# Designing a minibinder for FlgA

The target is flagella basal body P-ring formation protein FlgA, from unclassified Alphaproteobacteria.

Target sequence: MRSRSLSAAALTFVAVMSGARVASADVVHVLYPVPTVTIYAGDAILSDMLIDKRFRLSRRAVGSYLRGSHDIVGKVARRTLVAGRPIPRNALQTSEVIPEGSRVTLVFGASGFTIKGVGKAIEGGSVGDTISVQNIDSGQLVRGVVQKDGTVDVRGQ

Starting binder: MLELLYVNGELWVNFDGKFKKPDELSKEEKEKFKKELKKVFKENPIFKEALKFFGKLLKIIEKFLQ

Predicted starting complex, target first:
Amino acid sequence: MRSRSLSAAALTFVAVMSGARVASADVVHVLYPVPTVTIYAGDAILSDMLIDKRFRLSRRAVGSYLRGSHDIVGKVARRTLVAGRPIPRNALQTSEVIPEGSRVTLVFGASGFTIKGVGKAIEGGSVGDTISVQNIDSGQLVRGVVQKDGTVDVRGQ
Amino acid sequence: MLELLYVNGELWVNFDGKFKKPDELSKEEKEKFKKELKKVFKENPIFKEALKFFGKLLKIIEKFLQ
């Protein structure tokens, strides 16, 4: 008589499943910056392309979109940003100061001297990135830090 | 402050914001450049490695100091 108690357990399990009605979603009103025109992948985002628009969203969805225009202006669209729609958090990338394959000024500076030369960026980068650059006169590969003025600082260790 | 530019195998030296080739320097400017080069070699041990980094620049500078 080893299996007669299984039937009672099944009935208890069914009763637990019937209570799954979810509370109505929390709806919040949030201002999001939206494009005034469609912005295509690769385009820079300017302040005059954005206007604040009010949306009604579930609380769970609020974090999916960028809320501050200061986090958006100066960035580049990673994909098409449709006019009038909030900008997804993952739809932007930093503006590359140095494109991959471009010619860049190499700067070797230290106390008392600065030496400048020309290199080819092996990889692109934004300000503060360490990228690989090939010195076009020597053929050597070096790593350097991207500067605000578009130069690459190759100052040694 | 010594500022050098090395492009297309040629050396340029900055004098008062103007880049000049060593052959374009006046006698006074050449002596000032030589004096500054010797000072930087003495004071900053990485200067030689920096010149080597830019292709043949070390050889050019050593020849100029001859």

All structures and binding outcomes here are computed predictions, not laboratory measurements.

## The helices and the first strand

Problem: Round 1 puts E36P in the binder's first helix and A50M in its second. How does this compare with the starting baseline?

Solution: By the model, binding is far less likely, and the baseline stays. Glu36 originally grazes target Gly112, and Ala50 rests against target Phe108 and Phe113; the variant cannot be placed reliably. Proline may disrupt the helix or methionine may crowd the rings, but neither change is isolated.

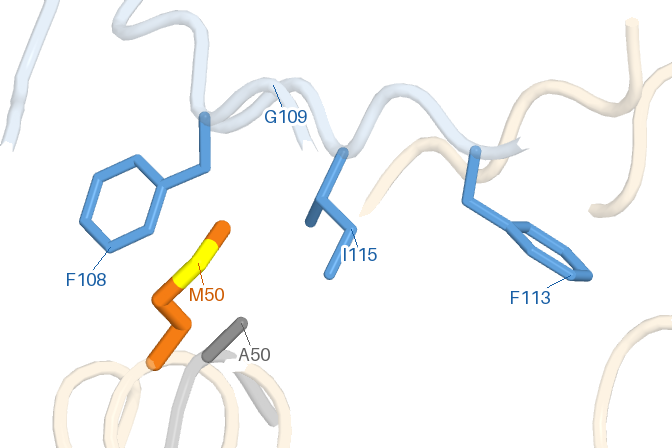
A50M near target Phe108, Phe113 and Ile115, with the old side chain gray, the new one orange and target residues blue. Only one of the repeated predictions is pictured each time, with dashes for its possible hydrogen bonds; the text counts only contacts that most of the models share.

Problem: What does M1E do at the binder's amino terminus?

Solution: Predicted binding is about as likely, so Met1 stays. Methionine lies against target Gly112 and Phe113, whereas glutamate only brushes Gly112. A new backbone hydrogen bond from binder Asn8 to target Asp137 may compensate.

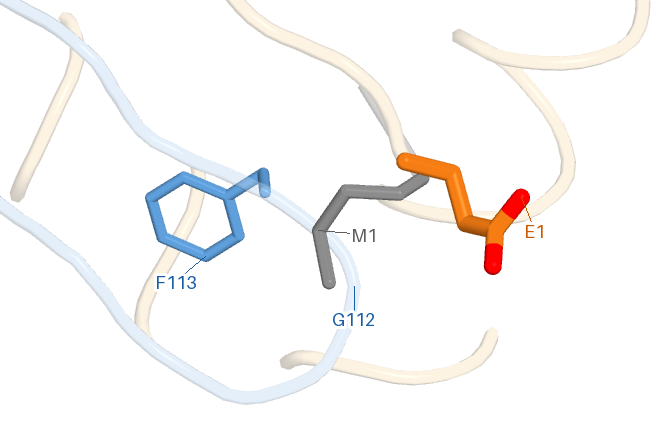
M1E beside target Gly112 and Phe113.

Problem: Does L5V, in the first strand, matter?

Solution: The model sees little difference, and Leu5 remains. Shortening the side chain nearly removes its contact with target Lys116, suggesting that this packing contributes little.

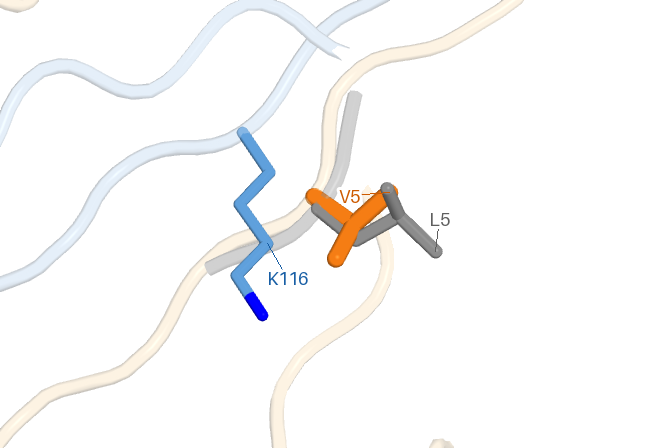
L5V beside target Lys116.

Problem: V40Q and I46E make a site in each of the first two helices polar. What follows?

Solution: The design is more likely to bind, by the model, and becomes the baseline. Gln40 keeps valine's contact with target Phe113 and adds a hydrogen bond to the Gly112 backbone. Glu46 gives up isoleucine's contact with Phe113, retains Phe108 and forms a salt bridge with target Arg155. Binder Phe47 loses target Ile115. Both new side chains can pack through their carbon stems while pairing their polar tips, though their shares of the gain are unknown.

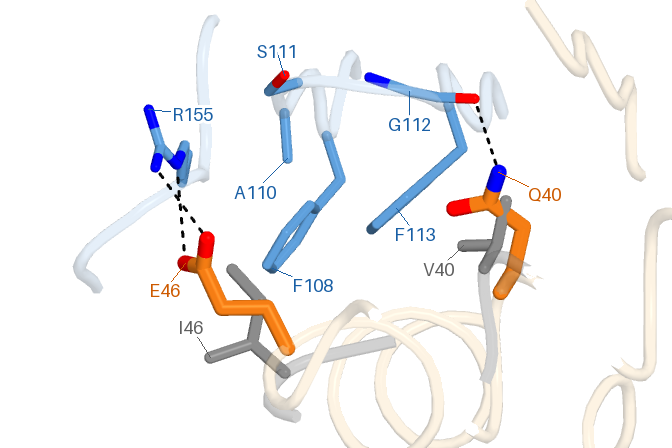
V40Q and I46E among target Phe108, Gly112, Phe113 and Arg155.

## The second helix and its neighbouring loop

Problem: How does the new baseline respond to E46D with A50Q, both in the second helix?

Solution: It becomes far less likely to bind in the model, so both are dropped. The shorter Asp46 loses target Arg155 and Phe108, merely skimming Gly156. Gln50 keeps target Phe108 but loses Phe113, and the hydrogen bonds from binder Gln40 and Asn44 disappear. Lost reach, added bulk or both could be responsible.

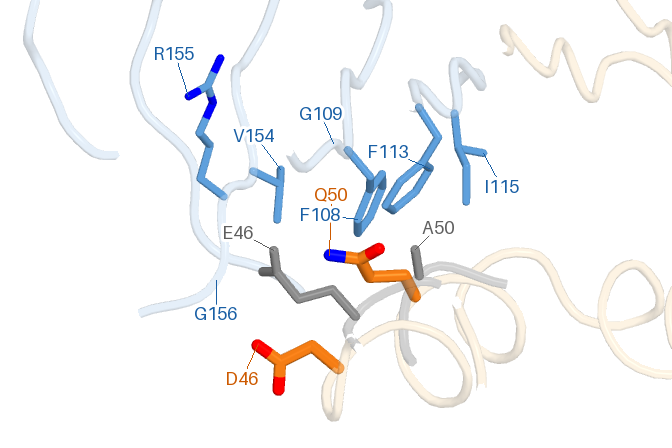
E46D and A50Q near target Phe108, Phe113, Arg155 and Gly156.

Problem: What about L51Y in that helix, together with F54L in the following loop?

Solution: The model rates binding far less likely, and neither is kept. Leu51 touches target Ile115, but Tyr51 finds no lasting partner. Phe54 spans target Phe108, Ile115, Lys116 and Gly117, while Leu54 reaches only Ile115. Binder Gln40 and Asn44 again lose their hydrogen bonds. Both changes thin the packing, so either could contribute.

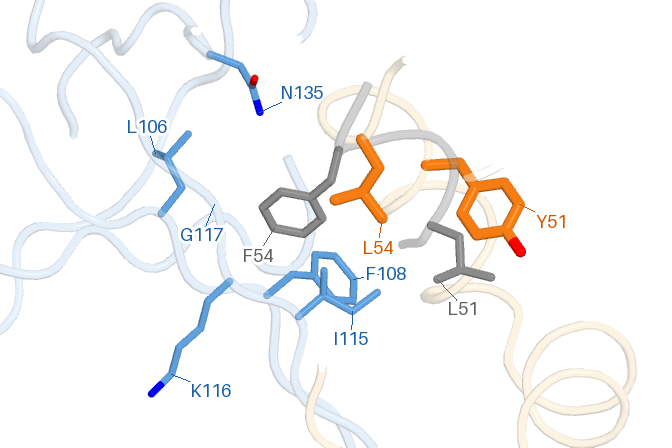
L51Y and F54L near target Phe108, Ile115, Lys116 and Gly117.

## The strand pairing and the loops

Problem: Round 7 combines L4V in the first strand with G9L in the loop beyond it. What happens?

Solution: Modelled binding is far less likely, and the baseline stands. Val4 preserves the backbone hydrogen bonds to target Thr114 and Lys116 but loses leucine's packing against Ile115. Leu9 trades glycine's backbone hydrogen bond to target Asp137 for simple contact, a poor chemical match for a carboxylate. Either loss might explain the result.

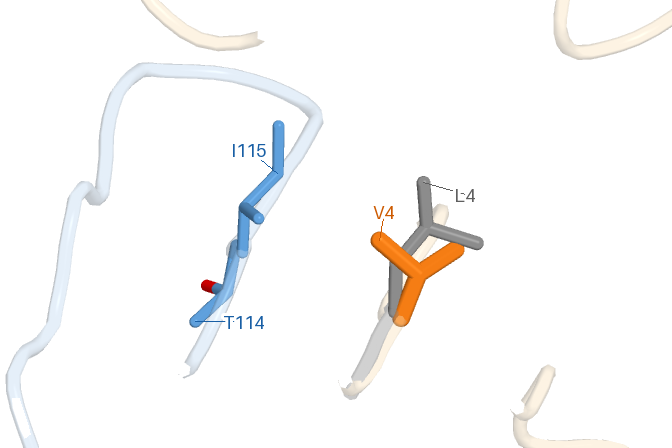
L4V beside target Thr114 and Ile115.

Problem: F19W enlarges an aromatic residue in a binder loop. Does the prediction move?

Solution: Binding is about equally likely in the model, so Phe19 stays. Neither ring makes sustained contact with the target. The salt bridge from binder Glu3 to target Lys116 disappears, hinting that it is dispensable.

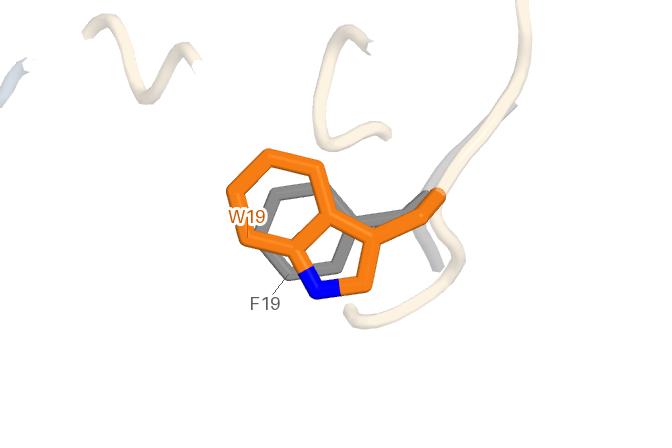
F19W, with no target residue near enough to draw.

Problem: What is the effect of G55P, in the loop after the second helix?

Solution: This variant is less likely to bind, by the model, and is set aside. Glycine grazes target Ser138, and proline grazes Asp137 as well. Although binder Glu46 and Phe47 gain packing, Gly9 loses its hydrogen bond, Gln40 loses target Phe113 and Phe53 loses target Val154. Proline's restricted backbone may shift the surrounding interface.

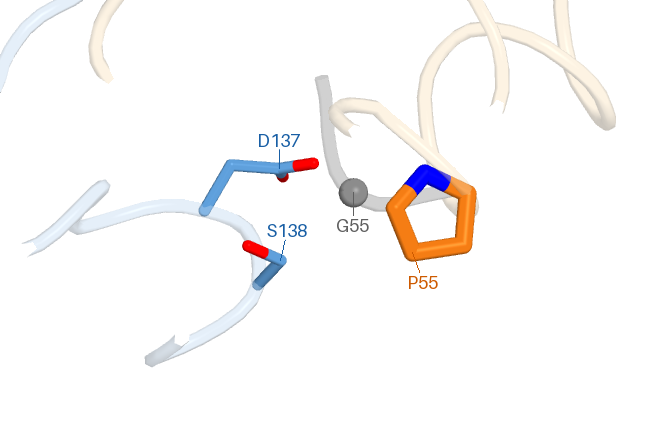
G55P beside target Asp137 and Ser138.

## Across the target's strands

Problem: How does A50W fare in the second helix?

Solution: Predicted binding becomes less likely, so Ala50 is retained. Tryptophan lies against target Phe108 and Gly109 instead of Phe108 and Phe113. Some contacts form elsewhere, but binder Met1, Tyr6 and Val7 lose packing. Along with the methionine and glutamine rounds, this suggests that the site suits a small residue.

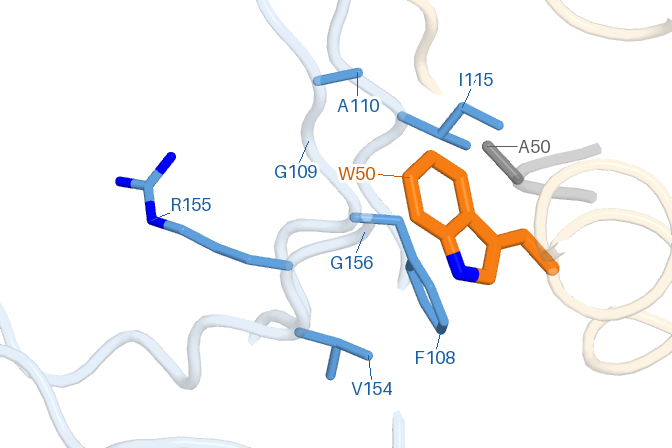
A50W near target Phe108, Gly109 and Ile115.

Problem: Y6F removes a hydroxyl from the first strand. With what result?

Solution: The computed likelihood of binding hardly shifts, and Tyr6 stays. Contact with target Asp137 goes, but the backbone hydrogen bond to Lys116, which needs no hydroxyl, survives.

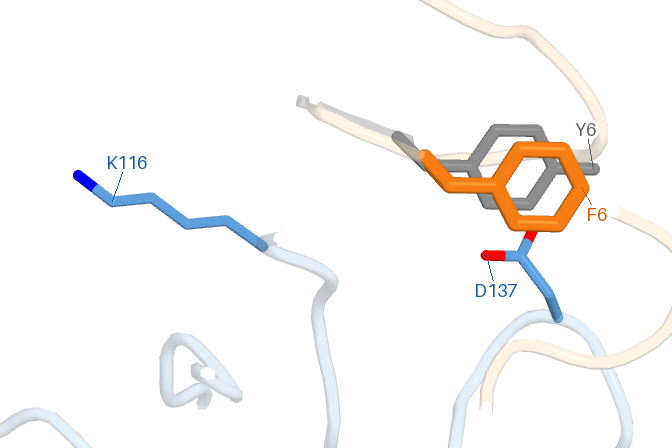
Y6F beside target Lys116 and Asp137.

Problem: And L5F, one position earlier?

Solution: The design is about as likely to bind, by the model, and is not adopted. Phe5 extends leucine's contact with target Lys116 to Gly117 and Val118. Touching more surface evidently need not improve a prediction.

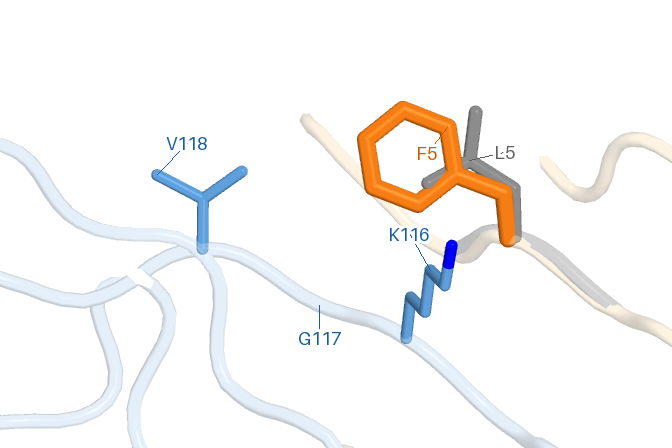
L5F near target Lys116, Gly117 and Val118.

Problem: What comes of pairing E3T in the strand with F54M in the loop after the second helix?

Solution: Binding is far less likely in the model, and both are discarded. Thr3 touches target Thr114 instead of bridging to Lys116. Met54 holds target Phe108 and Ile115 but loses Lys116 and Gly117, and binder Glu46 loses its salt bridge. Since Glu3's bridge seems dispensable, suspicion falls on F54M, without proof.

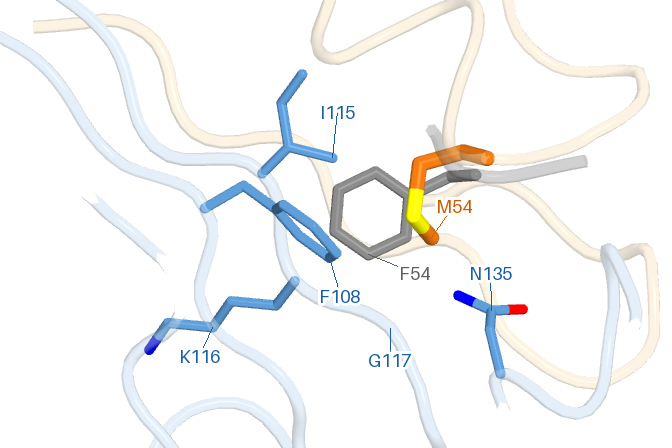
F54M near target Phe108, Ile115, Lys116 and Gly117, with the old binder laid onto the new pose.

Problem: What does F54R do on its own?

Solution: The model finds binding far less likely, so Phe54 remains. Arginine also keeps target Phe108 and Ile115 while losing Lys116 and Gly117. Binder Glu46 loses its bridge, and Phe53 leaves target Val142 and Val154. All three replacements at position 54 fit the inference that this largely nonpolar patch needs a broad aromatic ring.

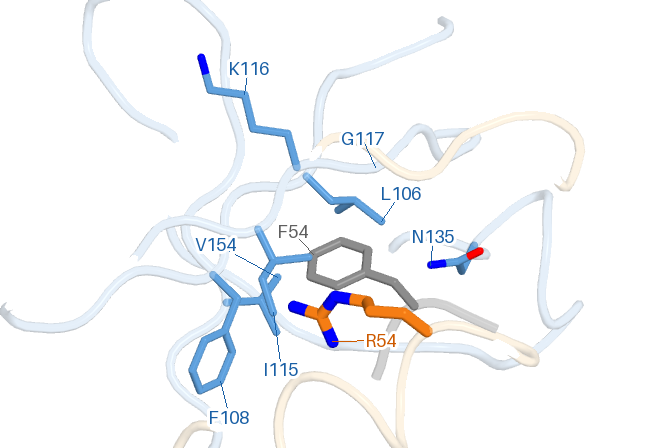
F54R among target Leu106, Phe108, Ile115 and Gly117.

Problem: Next door, F53K places a charge at the end of the second helix. How does it fare?

Solution: Binding is more likely, by the model, and F53K joins the baseline. Phenylalanine rests on target Val142 and Val154; lysine lies against Phe108 and Val154, presumably through its long carbon stem. The backbones of binder Lys52 and Gly55 gain hydrogen bonds to target Gln140, and binder Phe54 reaches Val154. These gains appear to outweigh contacts lost by binder Leu2, Glu3 and Tyr6.

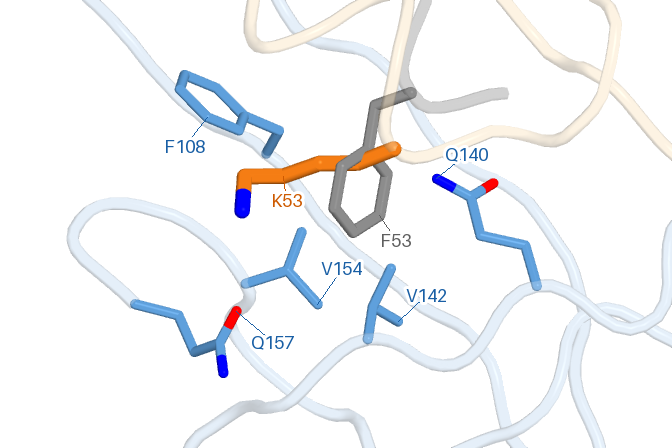
F53K near target Phe108, Gln140, Val142 and Val154.

Problem: On this baseline, what do L5F in the strand and K63R in the third helix do?

Solution: They leave predicted binding about as likely, and neither is carried forward. Phe5 meets target Lys116 as leucine does, and neither residue at position 63 engages the target consistently. Binder Leu2 regains target Phe113 without evident benefit.

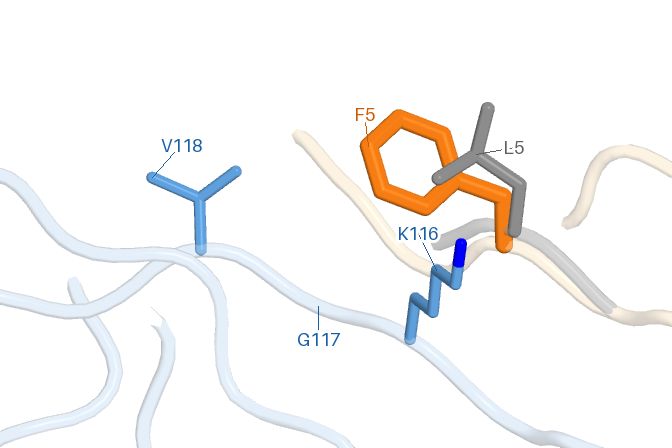
L5F alongside target Lys116, Gly117 and Val118.

Problem: What if K52Q and K53R replace the second helix's adjacent lysines?

Solution: The model judges binding less likely, so both lysines stay. Arg53 keeps target Phe108 and swaps packing against Val154 for a hydrogen bond to its backbone. Gln52 only brushes target Gln140, and the backbone bonds from binder positions 52 and 55 to that residue vanish. Their loss may explain the decline, though neither change is tested alone.

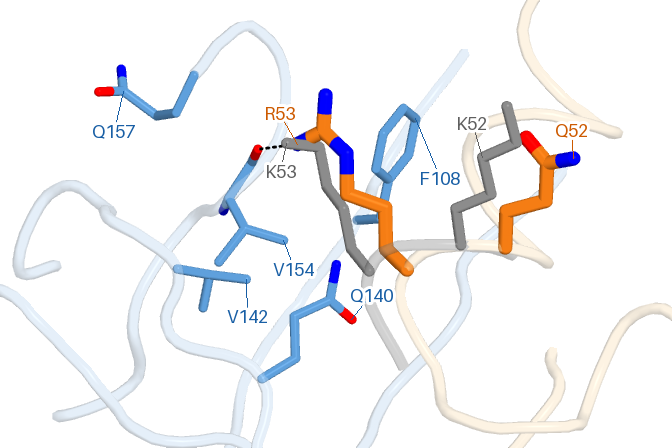
K52Q and K53R near target Phe108, Gln140 and Val154.

## The whole interface

The best design carries V40Q, I46E and F53K. By the model, it is far more likely to bind than the start, and its interface is predicted with confidence.

Final binder: MLELLYVNGELWVNFDGKFKKPDELSKEEKEKFKKELKKQFKENPEFKEALKKFGKLLKIIEKFLQ

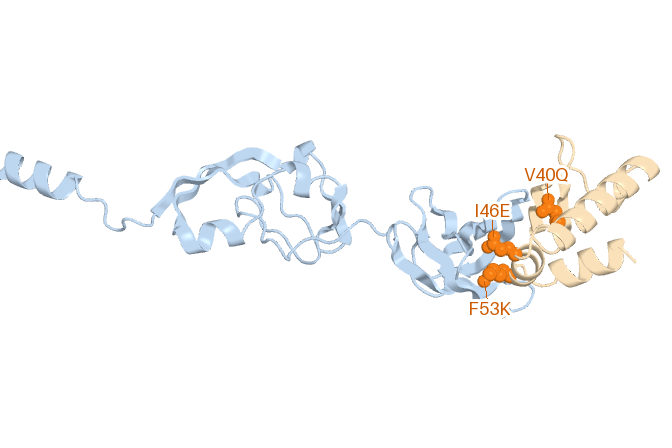
The final complex, with the target pale blue, the binder pale orange and side chains that differ from the start as orange spheres.

The predictions favor a binder strand whose positions 2, 4 and 6 pair with the backbone of target Gly112, Thr114 and Lys116, with Leu4 against Ile115. Binder positions 1, 5 and 6 tolerate the replacements tried.

Over the target's hydrophobic surface of Phe108, Phe113 and Ile115, they favor aromatic Phe54 and small Ala50. Around it, they prefer long side chains with polar ends: binder Gln40 bonding to target Gly112, Glu46 reaching target Arg155, and Lys53, whose neighbouring backbone meets target Gln140.

Changes to avoid, by the model, are arginine at 54, tryptophan at 50 and proline at 55. Shortening Leu4 or Glu46, or replacing Gly9, Glu36, Leu51 or the lysines at 52 and 53, also deserves caution, though that evidence comes only from paired changes.